# Redesigning a minibinder against a MafI family immunity protein

The target was a MafI family immunity protein from Actinomycetes.

Target sequence: MTVDREALQAGWSRTRGHLDTARARLAGRPGIDLSVTLDFLERNELGLAFDCLVDLGGDHDAPLAFWQDLDRAARDMRLYSDALHKPHLTSTDLCRRRLAAASEQG

Starting binder sequence: MSRKDLTPEERIEARAEKELESFKKLKEVAEKTDDPEAVEKEFEKVMELFNGVSELALELFLKVF

Structure prediction before any mutation:
């Protein structure tokens, strides 16, 4: 069985794009350190970058658009599927709850 | 949970090890079942992990399998 690395890399680029957009919404805010998040993104550790962004967004009351970007990344990475044994389940639950809360505030 | 206990490199390796263990479990299930639909579904789960895993986890998977 041969893994198609080019197809995986294209999907990873799309996911990274969503994470980068979410990250950019936090740039320049006082008290936010993005150095670890940027390091994970550079290393293609998309799940770890997602985990860091969920924590930062929650700690800094990030806007709806931030959670929408993270939701897109989580869907691309299939993090909401119960059929996958991924180490990010706590972060995905937090992301869904934050998105729902931000959507109700309108 | 906490970045304070591990360096970024240690967190990457720890995550990759857990992902590799998940791959091994799914592969063992796929190899042992006699039900063709179950085998196909388990291989779909293994292939879906590559959509969300790091390049490091993929490299470790390819070295083992």
């Amino acid at each position: 069985m041969t893994v198609d690395r080019e197809a995986l890399q294209a999907g990873w680029s799309r996911t990274r794009g969503h994470l980068d957009t979410a990250r950019a919404r936090l740039a320049g805010r006082p008290g936010i350190d993005l150095s670890v998040t940027l390091d994970f993104l550079e290393r293609n550790e998309l799940g770890l970058a997602f985990d860091c962004l969920v924590d930062l967004g929650g700690d800094h009351d990030a806007p709806l658009a931030f959670w929408q970007d993270l939701d897109r990344a989580a869907r691309d990475m299939r993090l909401y599927s119960d059929a996958l044994h991924k180490p990010h389940l706590t972060s995905t639950d937090l992301c869904r709850r934050r998105l729902a809360a931000a959507s109700e505030q309108g | 949970m906490s970045r304070k206990d591990l360096t970024p490199e240690e967190r990457i390796e720890a995550r990759a090890e857990k992902e590799l263990e998940s791959f091994k479990k799914l592969k063992e299930v796929a190899e042992k079942t006699d039900d063709p639909e179950a085998v196909e579904k388990e291989f779909e789960k293994v292939m879906e992990l590559f959509n969300g895993v790091s390049e490091l986890a993929l490299e470790l998977f390819l070295k083992v399998f």

All structures and binding effects described here were inferred by computation, not observed in experiments.

## Trial 1: L49R, V53R, S54E

L49R, V53R and S54E together were predicted to be damaging. In binder helix 2, L49 had packed against target L84 and V53 had grazed target W12, while S54 in the following loop hydrogen-bonded to target E45. The variant could not be placed reliably, so repulsion between the new glutamate and E45 was only a possible explanation.

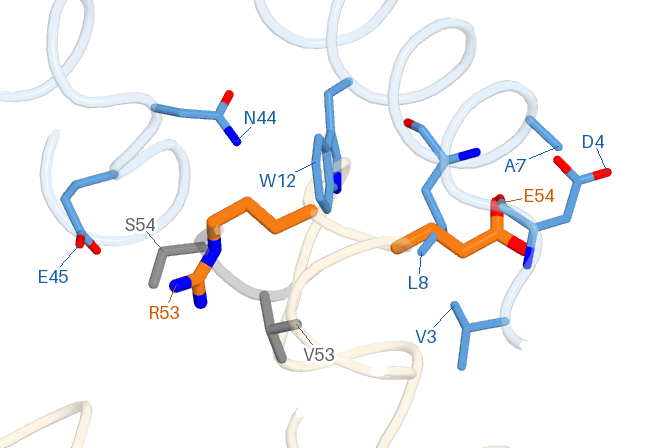
S54E and V53R laid onto the earlier pose near target W12 and E45, with old side chains gray, new ones orange and target residues blue. These views use one predicted model apiece and draw its polar contacts as dashes; the text follows the consensus of the predictions, so the two can differ.

## Trial 2: L56P

L56P, in helix 3, was predicted to leave binding about the same and was not kept. Neither side chain made a lasting target contact, although neighbouring binder E55 gained a hydrogen bond to target N44.

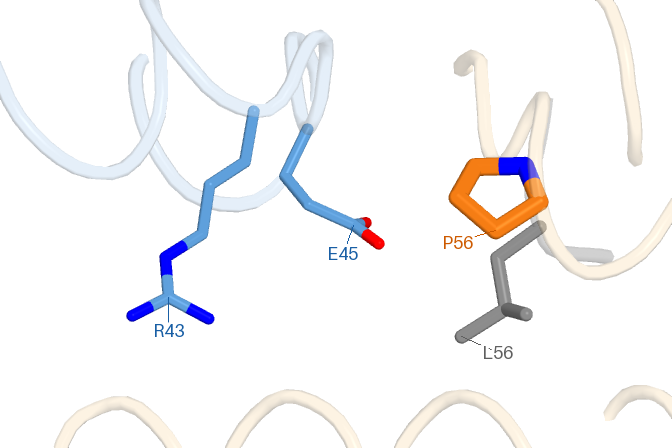
L56P near target R43 and E45.

## Trial 3: G52Q, S54G, L56P

With G52Q, S54G and L56P, the binder was predicted to bind much more tightly and became the best design so far. In helix 2, G52 had only brushed target M77; Q52 packed against target L79 and K86 and made a backbone hydrogen bond with target G47. Binder V53 gained a similar bond with target L46. G54 gave up the serine's bond to target E45, while P56 settled against target N44 and E45.

Glycine's flexibility may have let the two backbones pair. Proline alone had not helped, but the individual contributions could not be separated.

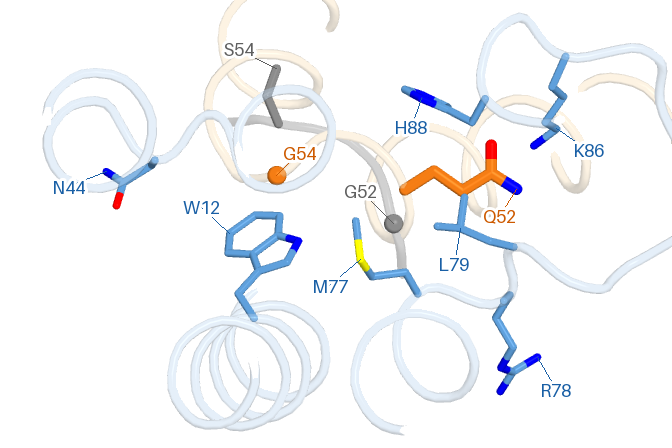
G52Q and S54G among target W12, N44, M77, L79 and K86.

## Trial 4: R11M, R15I, F50D

R11M and R15I in helix 1, with F50D in helix 2, were expected to hurt badly. M11 and I15 still packed around target F40, but the pose changed and R15's salt bridge to target E45 was lost. F50 had rested on target V3 and L8, whereas D50 lay near the like-charged E45. Both the lost hydrophobic packing and the poorer charge pairing probably counted.

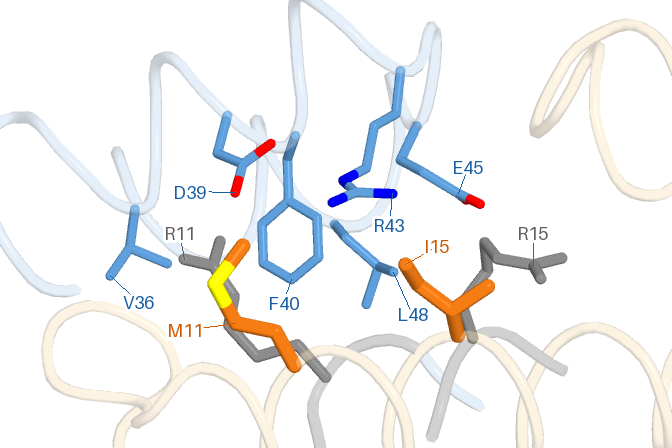
R11M and R15I near target F40, E45 and L48, with the old binder laid onto the new pose.

## Trial 5: N51M

The helix 2 replacement N51M was predicted to be advantageous and was carried forward. Asparagine had packed against target M77; methionine reached target R78 as well, suggesting that a longer, nonpolar side chain covered this patch better.

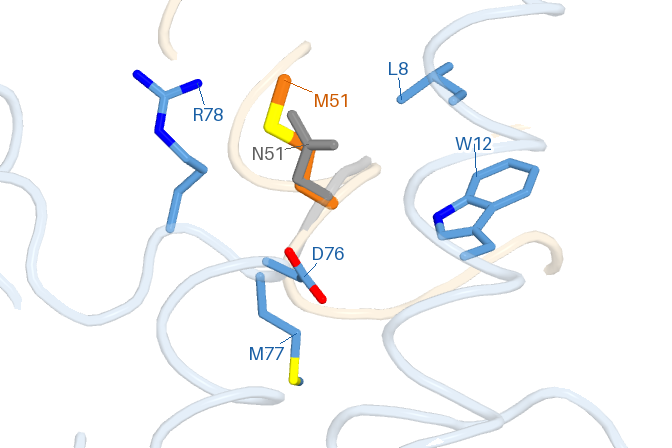
N51M beside target M77 and R78.

## Trial 6: E19L

The E19L variant was predicted to bind much more weakly. This helix 1 position had no stable target contact before or after, so there was no direct explanation. The effect may have been indirect: despite new contacts elsewhere, binder V53 lost its backbone hydrogen bonds to target L46 and G47, and binder P56 left target E45.

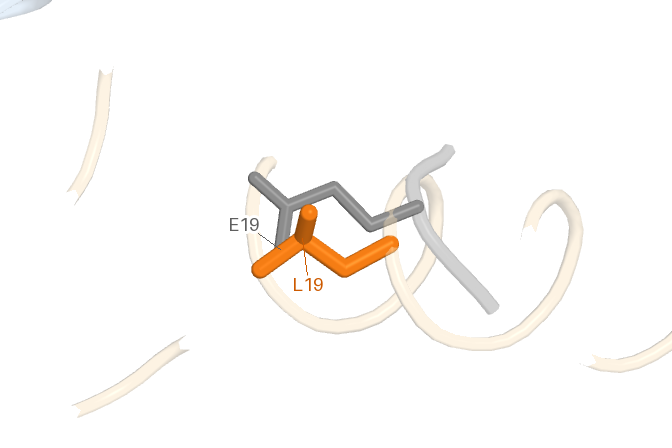
E19L, with no target residue close enough to draw.

## Trial 7: R15Q

R15Q was expected to help, and it joined the best design so far. On helix 1, arginine had formed a salt bridge with target E45. Glutamine hydrogen-bonded to the same residue and packed against target L48, so a shorter, neutral polar side chain seemed to fit better between them.

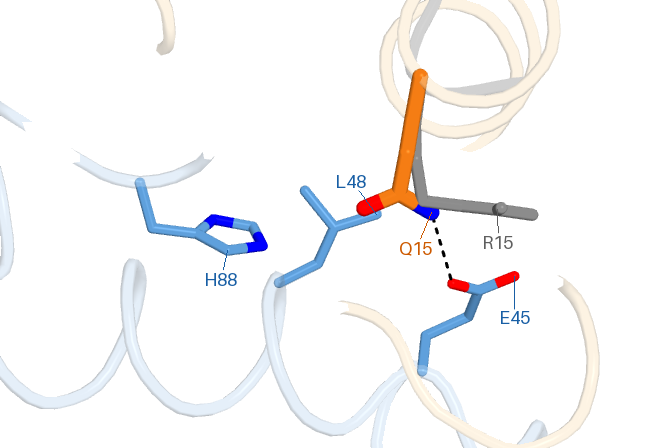
R15Q near target E45, L48 and H88.

## Trial 8: M47Y

M47Y, in helix 2, was predicted to be tolerated, without a gain, and methionine stayed. Both side chains packed against target L8, which apparently accepted a ring as readily as a flexible chain.

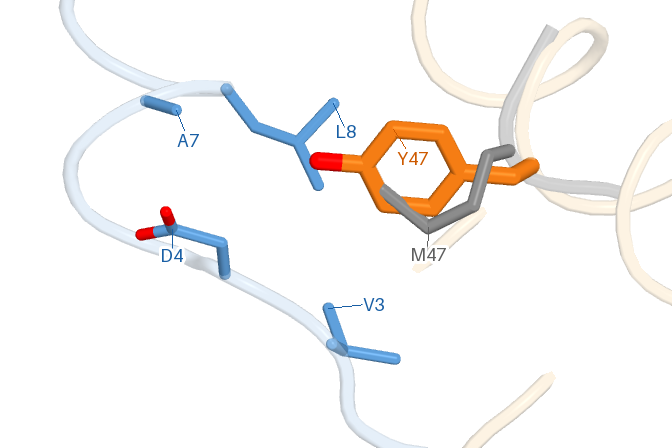
M47Y beside target V3 and L8.

## Trial 9: R3T

Predicted binding hardly changed with R3T, which was not retained. From the binder's N-terminal loop, R3 had made salt bridges to target D51 and D55 and a hydrogen bond to target S91. Threonine held none of these. Such polar pairs may add little when water competes for them.

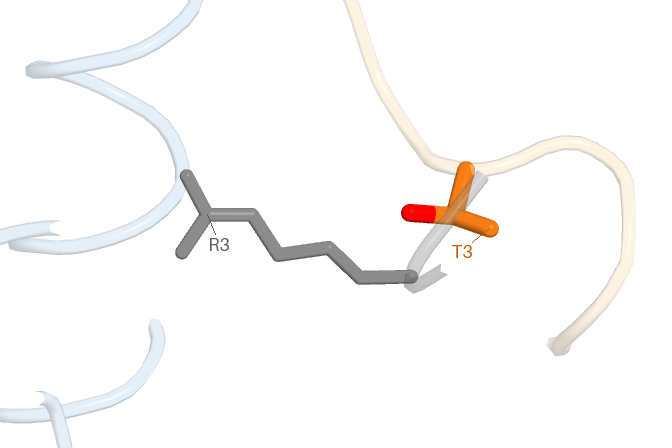
R3T with the old binder laid onto the new pose and no target residue close enough to draw.

## Trial 10: R3K

R3K was also predicted to be neutral, and arginine remained. Lysine preserved the loop's positive charge but formed no persistent target contact, again suggesting that the salt bridges were dispensable.

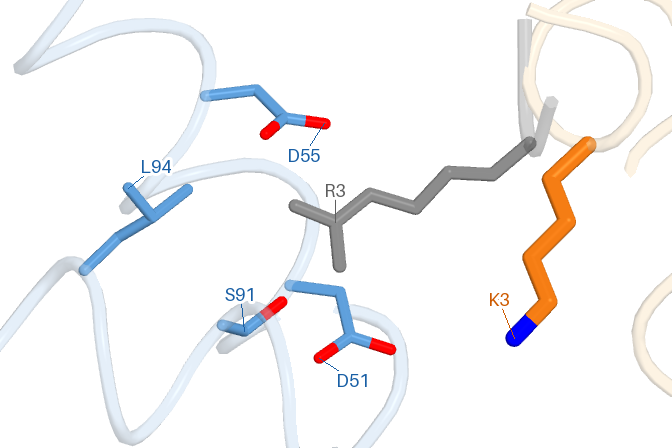
R3K near target D51, D55 and S91.

## Trial 11: R11Y, M51W, Q52W

Combining R11Y, M51W and Q52W was predicted to be severely damaging. On helix 1, Y11 kept arginine's contact with target F40 but lost target L48 and the salt bridge to target D51. On helix 2, W51 reached out to target A7 and L8, while W52 lacked glutamine's hydrogen bond to the target R78 backbone. Binder V53 also lost its bond to target G47. The bulky rings may have displaced this closely fitted segment.

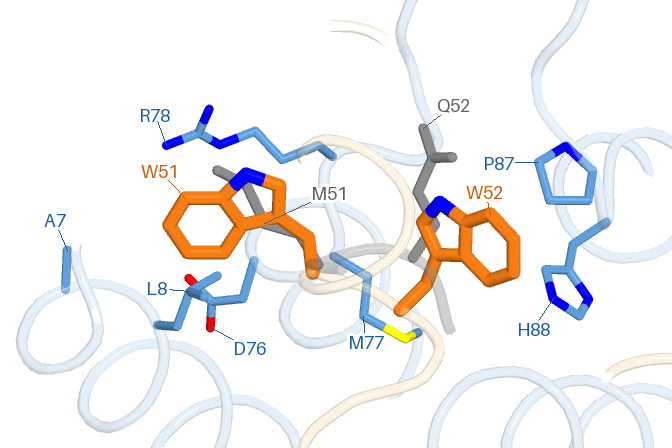
Q52W and M51W among target L8, M77, R78 and P87.

## Trial 12: Q52A, V53H, G54S

A binder carrying Q52A, V53H and G54S, where helix 2 met the loop, was predicted to bind far more weakly. A52 lost glutamine's bond to the target R78 backbone and its packing against target L79 and P87. H53 hydrogen-bonded to target H88 but gave up the backbone bonds to target L46 and G47. S54 made closer contact than glycine with target W12, N44 and L46, apparently without making up for those losses.

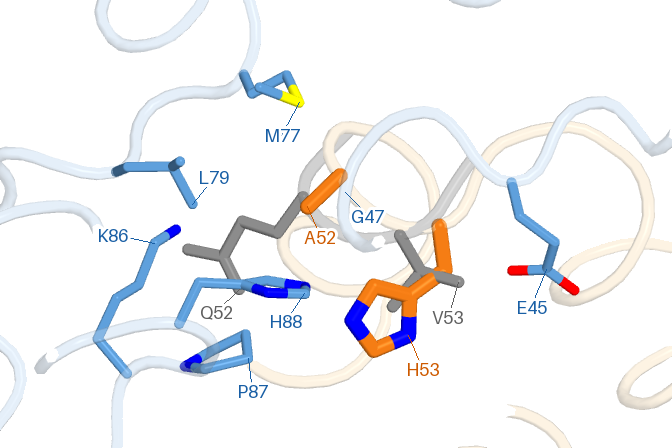
Q52A and V53H near target G47, L79, P87 and H88.

## Trial 13: F61V

F61V, in helix 3, was expected to hurt greatly. Phenylalanine had only skimmed target V3, and valine had no steady partner. The pose shifted, bringing binder S22, K25 and L26 against target H85. So slight a contact hardly explained the loss; the ring may have supported the binder's own packing.

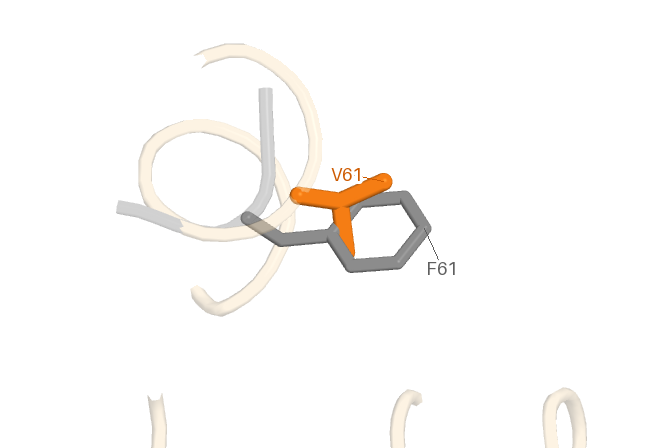
F61V with the old binder laid onto the new pose and no target residue close enough to draw.

## Trial 14: R11L, F50M, V53N

With R11L, F50M and V53N, the binder was predicted to bind more tightly, and all three entered the best design so far. On helix 1, L11 kept contact with target L48 but lost target F40 and D51. On helix 2, M50 preserved phenylalanine's packing against target V3 and L8 and its backbone bond to target W12.

N53 added a hydrogen bond to target H88 while keeping the backbone bonds to target L46 and G47, unlike the earlier histidine. That was a plausible source of the gain, although none of these replacements was tested alone.

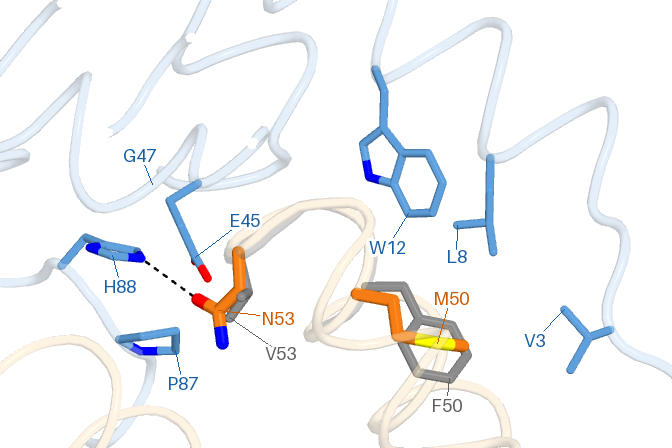
V53N and F50M among target V3, L8, W12, G47 and H88.

## Trial 15: F61V

In this new background, F61V was again predicted to be very damaging. The helix 3 phenylalanine now packed against target V3, and valine lost that contact. Binder M47 also came away from V3, and binder N53 lost its backbone bonds to target L46 and G47, suggesting that the ring steadied the wider interface.

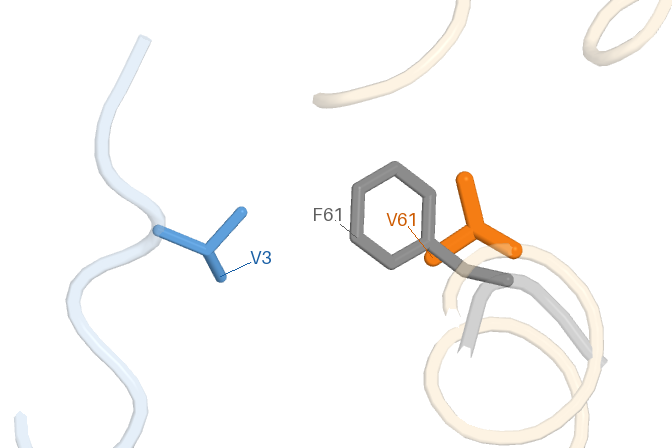
F61V beside target V3.

## Trial 16: R3H

R3H was predicted to make little difference and was set aside. Histidine lost the loop arginine's packing against target D51 and salt bridge to target D55, consistent with those contacts contributing little.

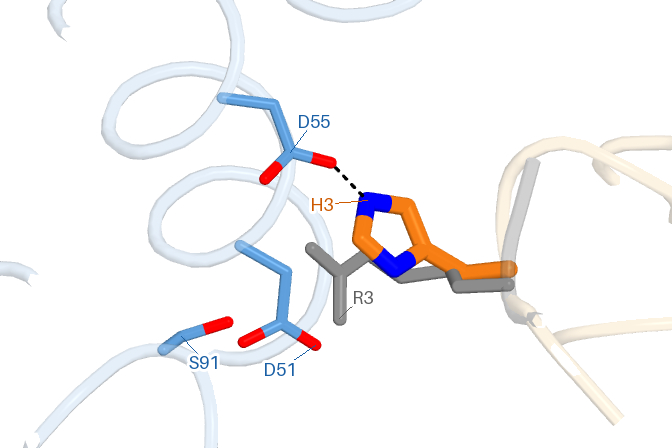
R3H near target D51, D55 and S91.

## Trial 17: E9F, Q15I, G54P

Together, E9F, Q15I and G54P were expected to hurt substantially and were discarded. Helix 1 lost E9's salt bridge to target R43 and Q15's hydrogen bond to target E45; F9 found no partner, while I15 packed against target L48 and P87. In the loop, P54 pressed against target W12, N44 and L46, and nearby binder Q52 traded its bond to the target R78 backbone for others. Lost polar pairing, a stiffer loop or both could have been responsible.

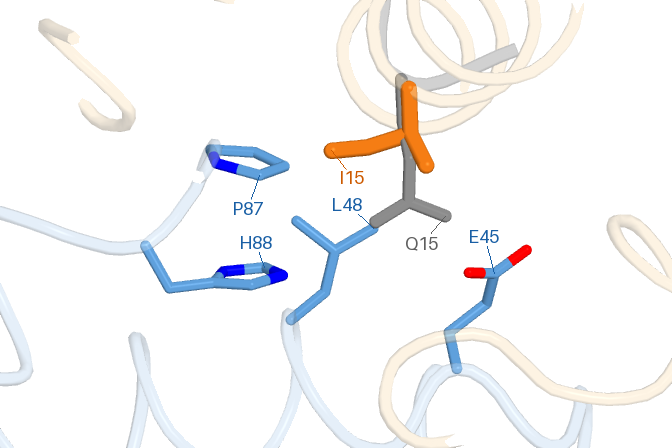
Q15I near target E45, L48, P87 and H88.

## The final design

The best design overall came from trial 14 and carried R11L, R15Q, F50M, N51M, G52Q, V53N, S54G and L56P. It was predicted to bind much more tightly than the starting design, with a confidently modelled interface.

Final binder sequence: MSRKDLTPEELIEAQAEKELESFKKLKEVAEKTDDPEAVEKEFEKVMELMMQNGEPALELFLKVF

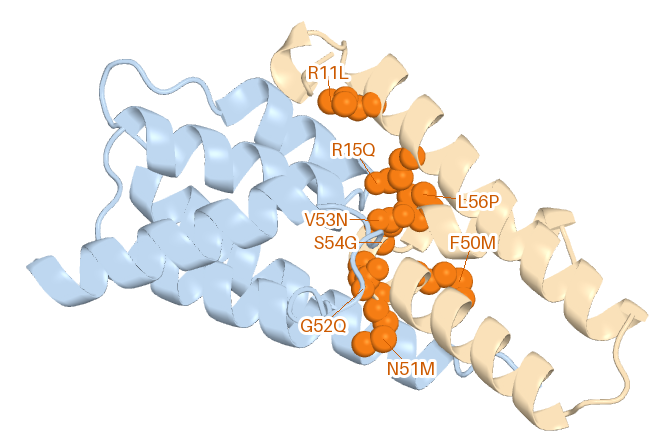
The final complex, with the target pale blue, the binder pale orange and side chains changed from the start as orange spheres.

## What this target wants from a binder

The predictions favored a close fit along binder positions 50 to 56, with the backbone at 53 paired to target L46 and G47. The preferred segment had a hydrophobic residue at 50 against target V3 and L8, methionine at 51 against target R78, and amides at 52 and 53 bonding to the R78 backbone and target H88. Glycine at 54 and proline at 56 completed it. Of these gains, only that at 51 was isolated.

On helix 1, the models favored glutamine at 15 beside target E45, alongside nonpolar residues at 8, 11 and 12 over target F40 and L48 and glutamate at 9 facing target R43. Binder position 3 was permissive, and 47 accepted methionine or tyrosine.

The predictions argued against shrinking binder F61 to valine or replacing binder E19 with leucine, however little either touched the target. With less certainty, because these came in combinations, they also disfavored aspartate at 50, tryptophans at 51 and 52, hydrophobic residues at 9 and 15, and serine, glutamate or proline at 54.